A nanobody against UPF0342 protein QX99_01092

The target is UPF0342 protein QX99_01092 from Weissella: MINIYDNVNAVATDLRETAQYKTLRDAVEALNGNAEAKAVFQRFQQAQMEINQSMQAGQEPAPEQVGAWQEIAGEMDKHDALKTMMEAEQAVNQLLMEINNIITKPIAELYGQD

The starting nanobody, numbered sequentially along its chain, is: QVQLQESGGGLVQAGGSLRLSCAASGGLALFVVLAWFRQAPGKAREFAAGITNLGDSTDYEDSVKGRFTISRDNAKNTMYLQMNSLKPEDTAVYYCAATVQWFGGGWFQPAAYDYWGKGTQVTVSS

A model of the two together, with the target as the first chain:
Amino acid sequence: MINIYDNVNAVATDLRETAQYKTLRDAVEALNGNAEAKAVFQRFQQAQMEINQSMQAGQEPAPEQVGAWQEIAGEMDKHDALKTMMEAEQAVNQLLMEINNIITKPIAELYGQD
Amino acid sequence: QVQLQESGGGLVQAGGSLRLSCAASGGLALFVVLAWFRQAPGKAREFAAGITNLGDSTDYEDSVKGRFTISRDNAKNTMYLQMNSLKPEDTAVYYCAATVQWFGGGWFQPAAYDYWGKGTQVTVSS
Repeated sequence: MINIYDNVNAVATDLRETAQYKTLRDAVEALNGNAEAKAVFQRFQQAQMEINQSMQAGQEPAPEQVGAWQEIAGEMDKHDALKTMMEAEQAVNQLLMEINNIITKPIAELYGQD
Repeated sequence: QVQLQESGGGLVQAGGSLRLSCAASGGLALFVVLAWFRQAPGKAREFAAGITNLGDSTDYEDSVKGRFTISRDNAKNTMYLQMNSLKPEDTAVYYCAATVQWFGGGWFQPAAYDYWGKGTQVTVSS
């Protein structure tokens, strides 16, 4: 009997040792030590939640909400800690996509998608 | 209501080019990640390209890297996919997708996206 979850947990353990993970960890730690950048990130998260709630309620975002979002994005762009974190998240995303492609290949092969 | 609408699909011969457009009625600036997915007949919908709205970072699936270019024009509220050196295996319905949520990894998955267009057909003949 195969226990796929033991191997999946081993992958998660190995993930912590990748350069991509370590870079993201370091970027998160740097953000947490930068009060100004962290405050901007928290405002971004709040604005994101408010806009998402409006969109899910079927409302178009007001011009003021769009302007506020652009201002916060501009503020985030001034902080190297936030840009570094976004770049590190993208590197992890690429790694996860590569892992997913490996895992799903046996299924794709059943349909001739190799 | 925010709506995504694709255009620019069609029939093209192998080696040719197409440019897909995705117009967003509520504006592109609201989205954290914008992406193109494609679904060939009888296959799962798969990630082709993505772009972040912060820092202009892009990702491409390996089979399209170097041939496809994702971009955005916030003034026109439109995202683009420039497709060059098209091959018959690029034949698919192409979907634009967008999310307003920040998340740590997984932008290649359809489940990460809250908003979808209806798709535009691209057919590449030999």

All structures and binding effects here are model predictions, and experiments might show something different.

The first design carries A29V/Q101K. Binder Ala29, in CDR1, touches target Gln70 and makes a backbone hydrogen bond to Trp69, while Gln101 in CDR3 grazes target Gln48 and Asn52. The pair is predicted to be beneficial and becomes the current lead. Val29 keeps the backbone bond, Lys101 only brushes Gln48, and binder Asp59 gains a hydrogen bond to target Gln90. Neither new side chain clearly explains the gain.

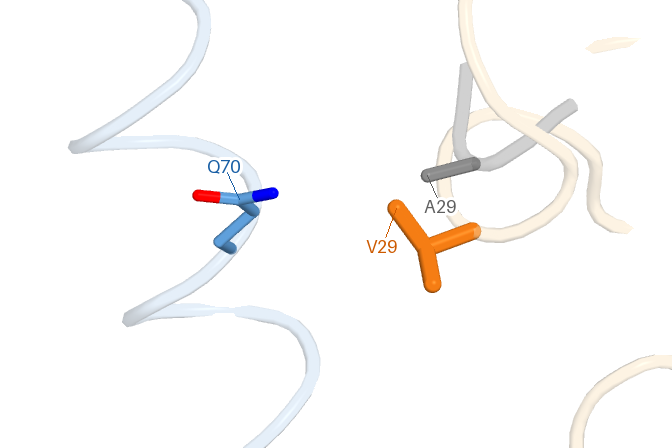
A29V beside target Gln70, with the old side chain gray, the new one orange and the target blue. Here and below, any dashes link polar atoms that lie close in one sampled model; the text goes by what most predictions agree on, which may be fewer bonds.

V100G/W107Q alters CDR3, where Val100 grazes target Gln48 and Asn52, and Trp107 lies against target Glu89, Gln90 and Asn93, with a backbone hydrogen bond to the last. The predicted effect is deleterious. The binder cannot be placed reliably, so contacts offer no explanation.

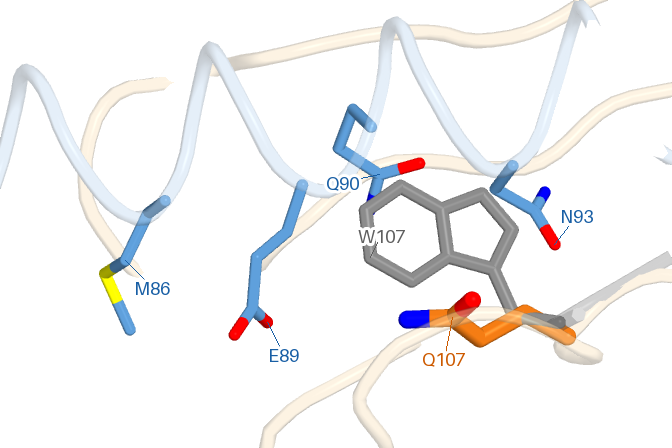
W107Q with target Met86, Glu89, Gln90 and Asn93.

In CDR2, L54F/D59R replaces a leucine resting on target Met76 and Met86 and an aspartate hydrogen-bonded to target Gln90 and Asn93. This design is predicted to be strongly deleterious. No dependable binding geometry emerges, leaving crowding by the ring or loss of the aspartate's bonds as conjectures.

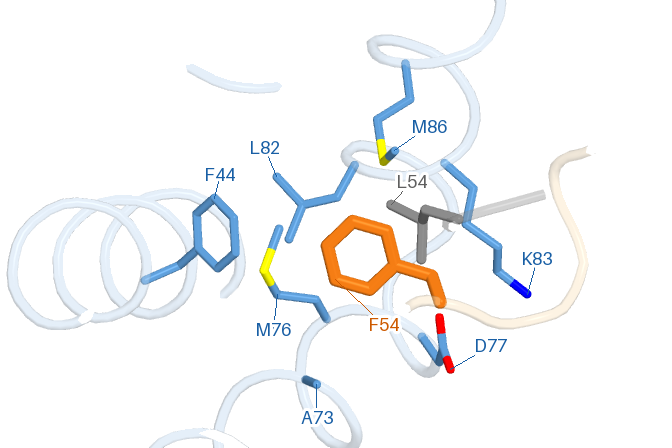
L54F with target Phe44, Ala73, Met76 and Met86.

V29A/T52V reverts binder Val29, whose backbone bonds to target Trp69, and replaces CDR2 Thr52, which skims target Met86. Together they are predicted to be deleterious. Ala29 touches target Gln70 and Val52 meets Met86, but binder Trp102 loses its hydrogen bond to target Glu89, which may outweigh the added packing.

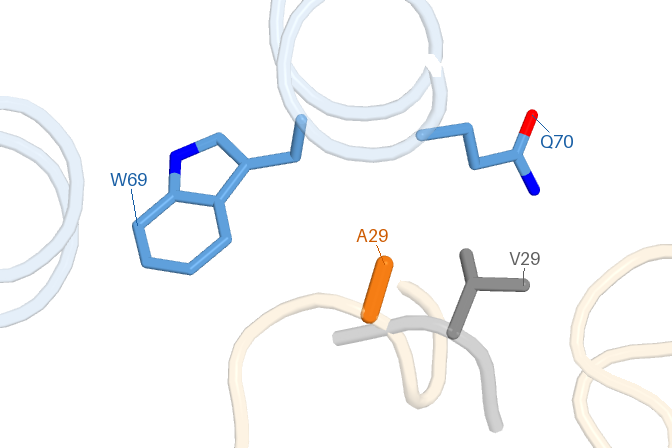
V29A with target Trp69 and Gln70.

W102I/F108N exchanges two CDR3 aromatics. Trp102 contacts target Phe41, Phe44, Met85 and Met86 and hydrogen-bonds to Glu89; Phe108 covers target Leu96, Met97 and Asn100, its backbone bonding to Asn93. The prediction is strongly deleterious. The complex is too uncertain to read, though removing both rings plausibly sacrifices much hydrophobic burial.

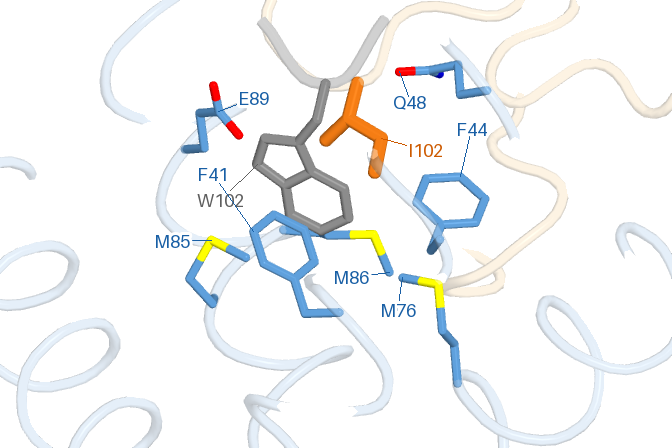
W102I with target Phe41, Phe44, Met85, Met86 and Glu89.

V100Q/W102M replaces the same tryptophan along with binder Val100, which lightly touches target Gln48 and Asn52. These substitutions are predicted to be deleterious. Gln100 rests on Asn52, while Met102 retains only target Phe41 and Met86. A flexible thioether probably cannot match a broad ring that also donates a hydrogen bond to Glu89.

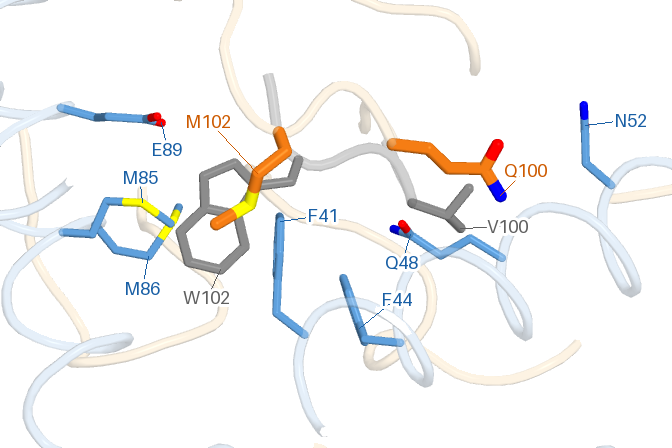
V100Q/W102M with target Phe41, Phe44, Asn52, Met86 and Glu89.

G26F/T52R/N53Y spans CDR1 and CDR2. Binder Gly26 and Asn53 have no lasting contacts, and Thr52 just reaches target Met86. Predicted to be beneficial, this design becomes the current lead. Phe26 lies on target Glu60 and Pro61, and Tyr53 on target Ala73. Arg52 runs along Met86, hydrogen-bonds to its backbone and forms a salt bridge with target Glu89. Added surface and complementary charge could both help, but their shares cannot be separated.

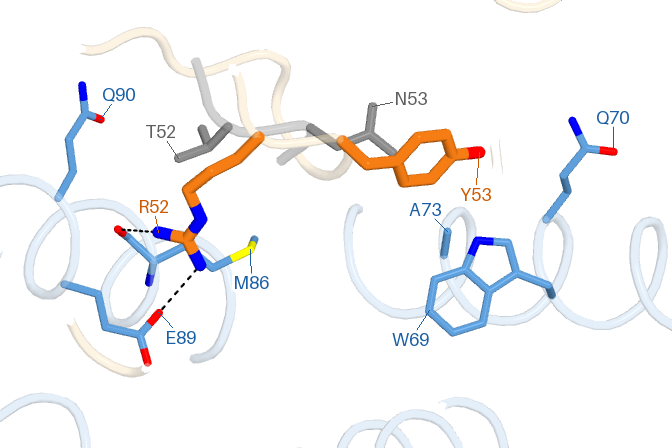
T52R/N53Y with target Trp69, Ala73, Met86 and Glu89.

F26G/W102L takes binder Phe26 off target Glu60 and Pro61, and binder Trp102 off target Phe41, Phe44, Met86 and Glu89. A strongly deleterious effect is predicted. Gly26 makes no persistent contact, and Leu102 keeps the hydrophobic partners but loses Glu89, to which its side chain cannot hydrogen-bond. Either loss could matter.

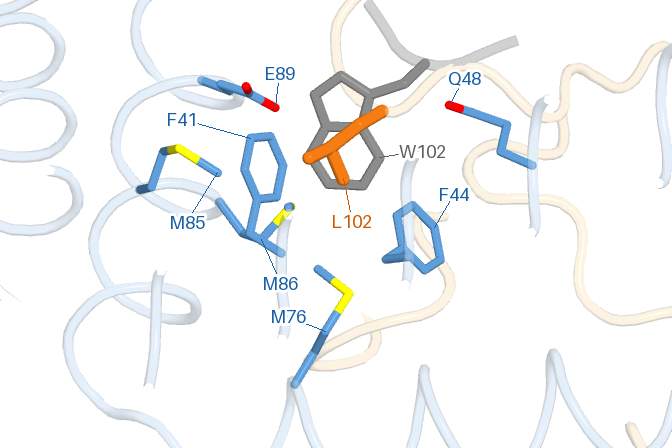
W102L with target Phe41, Phe44, Met86 and Glu89.

V100L/W102Y also replaces binder Trp102, together with Val100, which now touches target Asn52 and Met55 and bonds through its backbone to Gln48. The combination is predicted to be beneficial and is carried forward as the current lead. Leu100 preserves the valine's contacts, while Tyr102 gives up target Met86 but keeps Phe41, Phe44 and the Glu89 hydrogen bond. Like tryptophan, tyrosine joins a ring to a donor, which may explain why it fits, although the gain could come from the larger leucine.

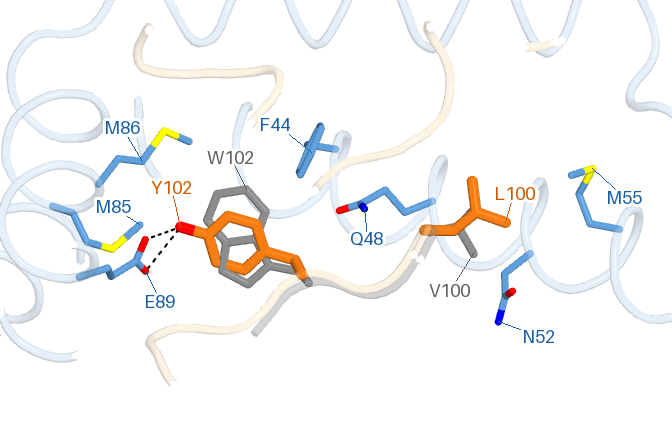
V100L/W102Y with target Phe44, Gln48, Asn52, Met55 and Glu89.

F31I/G106K changes CDR1 Phe31, which leans on target Met55, and CDR3 Gly106, whose backbone bonds to target Asn93. The result is predicted to be strongly deleterious. Lys106 keeps that bond, but Ile31 has no steady partner and binder Trp107 loses target Gln90. Isoleucine may lack the reach, or the loop may need glycine's flexibility.

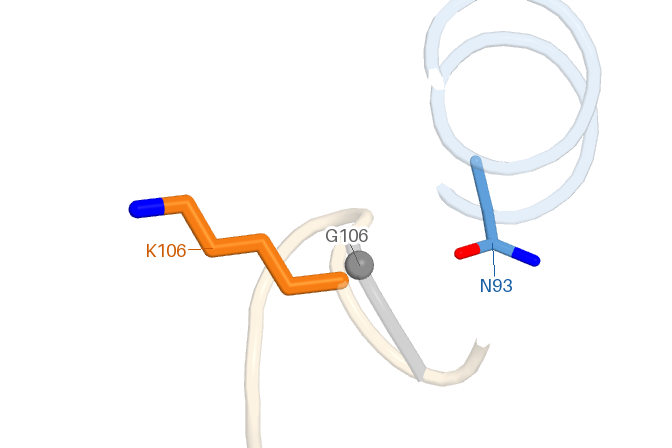
G106K with target Asn93.

In L30F/L100G/G104P, the outgoing CDR1 Leu30 contacts target Ile51, Pro61 and Val66. In CDR3, Leu100 covers target Asn52 and Met55, and Gly104 skims target Leu24, Glu89 and Val92. This set is predicted to be deleterious. Phe30 adds target Met55 and Trp69 and Pro104 meets Glu89, but Gly100 keeps only its backbone bond and binder Tyr102 stops packing against Glu89. The CDR3 losses may outweigh the additions.

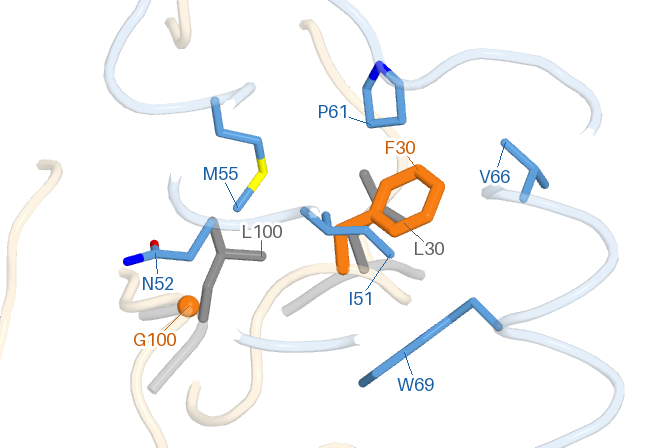
L30F/L100G with target Ile51, Asn52, Met55, Pro61, Val66 and Trp69.

L100G/G104P makes the same CDR3 substitutions, beside target Met55 and Glu89 respectively, with binder Leu30 intact. It too is predicted to be deleterious, so the penalty does not require Phe30. Gly100 hardly reaches the target, and Pro104 again appears to take over Tyr102's packing against Glu89.

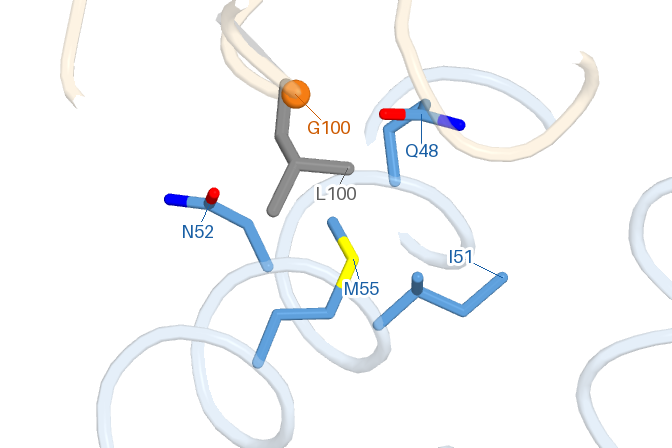
L100G with target Gln48, Ile51, Asn52 and Met55.

G104V/F108G replaces the lightly engaged binder Gly104 and the CDR3 ring covering target Leu96, Met97 and Asn100. Here the prediction is strongly deleterious. Val104 merely brushes target Asn93, Gly108 scarcely reaches Met97, and binder Trp107 loses target Glu89. Uncovering the hydrophobic patch is a likely cost, though valine may also distort the loop.

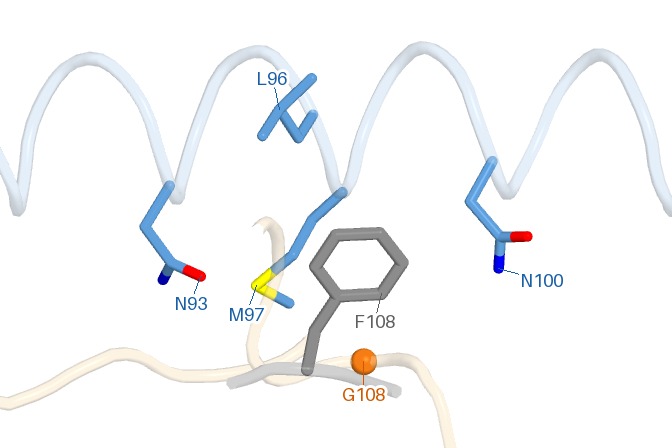
F108G with target Asn93, Leu96, Met97 and Asn100.

L30F/V32N/G105L alters binder Leu30, on target Ile51, Pro61 and Val66; CDR1 Val32, on target Gln48; and CDR3 Gly105, loosely beside target Glu89 and Asn93. The design is predicted to be deleterious. Phe30 again broadens its contacts, and Leu105 meets target Glu89, Val92, Asn93 and Leu96. However, Asn32 nearly leaves Gln48, and binder Val29, Asp59 and Tyr102 all lose packing, suggesting that the added bulk displaces existing contacts.

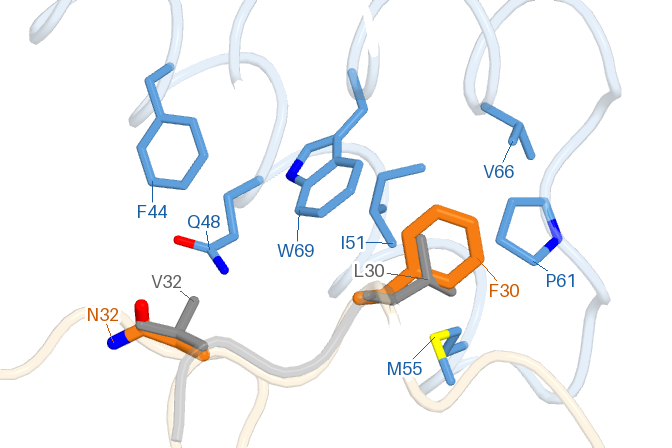
L30F/V32N with target Gln48, Ile51, Met55, Pro61, Val66 and Trp69.

V29A/L100G/G105L shortens binder Val29, now on target Gln70, and binder Leu100, on target Asn52 and Met55, while again enlarging Gly105. Its predicted effect is deleterious. Ala29 only grazes target Trp69, Gly100 retains just its backbone bond, and Leu105 packs as before. Binder Tyr102 once more loses packing against target Glu89, and new hydrogen bonds to target Gln56 and Asn101 apparently do not compensate.

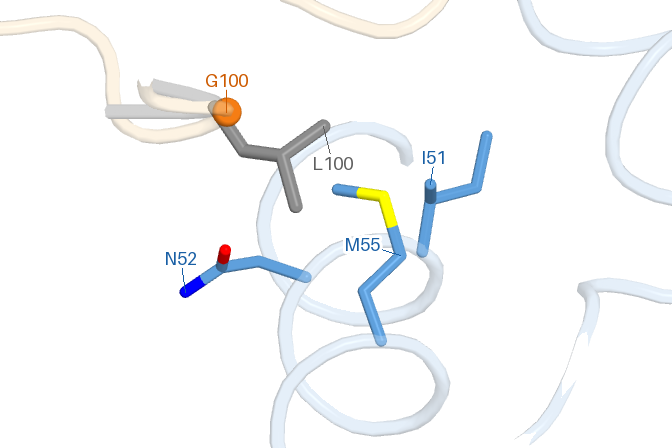
L100G with target Ile51, Asn52 and Met55.

L54A/Y115L trims CDR2 Leu54, nestled among target Phe44, Ala73, Met76 and Met86, and CDR3 Tyr115, at the fringe of target Met55 and Gln56. The pair is predicted to be strongly deleterious. Ala54 reaches only Met86, while Leu115 stays marginal, so a vacated hydrophobic pocket seems the likelier cause.

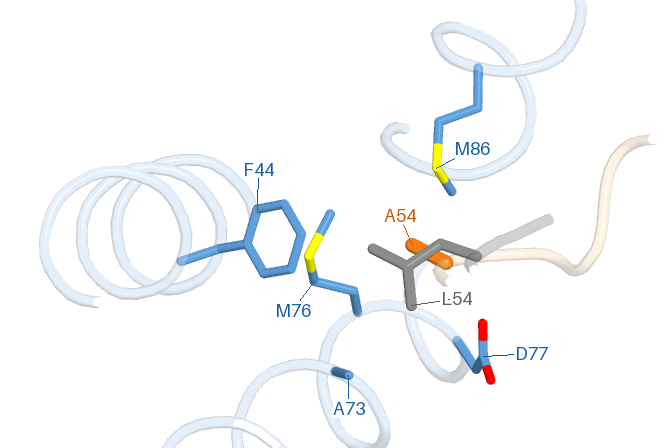
L54A with target Phe44, Ala73, Met76 and Met86.

The best design overall carries G26F/A29V/T52R/N53Y/V100L/Q101K/W102Y. It is predicted to be far better than the start, with moderate confidence in the modelled interface: QVQLQESGGGLVQAGGSLRLSCAASFGLVLFVVLAWFRQAPGKAREFAAGIRYLGDSTDYEDSVKGRFTISRDNAKNTMYLQMNSLKPEDTAVYYCAATLKYFGGGWFQPAAYDYWGKGTQVTVSS

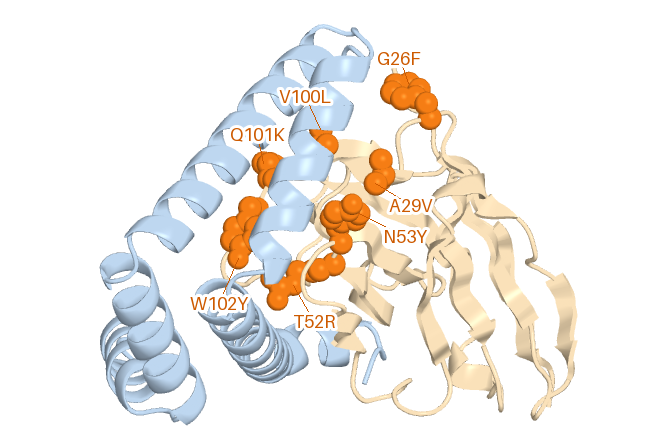
The final complex, with the target pale blue, the binder pale orange and side chains that differ from the start as orange spheres.

Against this helical target, the predictions favor hydrophobic packing supported by well-placed polar groups. Binder position 102 does best with an aromatic donor that covers target Phe41 and Phe44 and bonds to Glu89, which also pairs with binder Arg52. Binder Leu54 suits the pocket by target Met76 and Met86, binder Leu100 the surface at Asn52 and Met55, and binder Phe108 the patch at Leu96 and Met97. The favored binder also has rings at 26, 31, 53 and 107, Asp59 facing target Gln90, and the backbone of residues 106 to 108 bonded to target Asn93.

The predictions disfavor shrinking these anchors, placing nonaromatic side chains at binder position 102, or enlarging the glycines at 104 to 106, even where that adds contacts. Because every design combines substitutions, each preference for a single position remains an inference.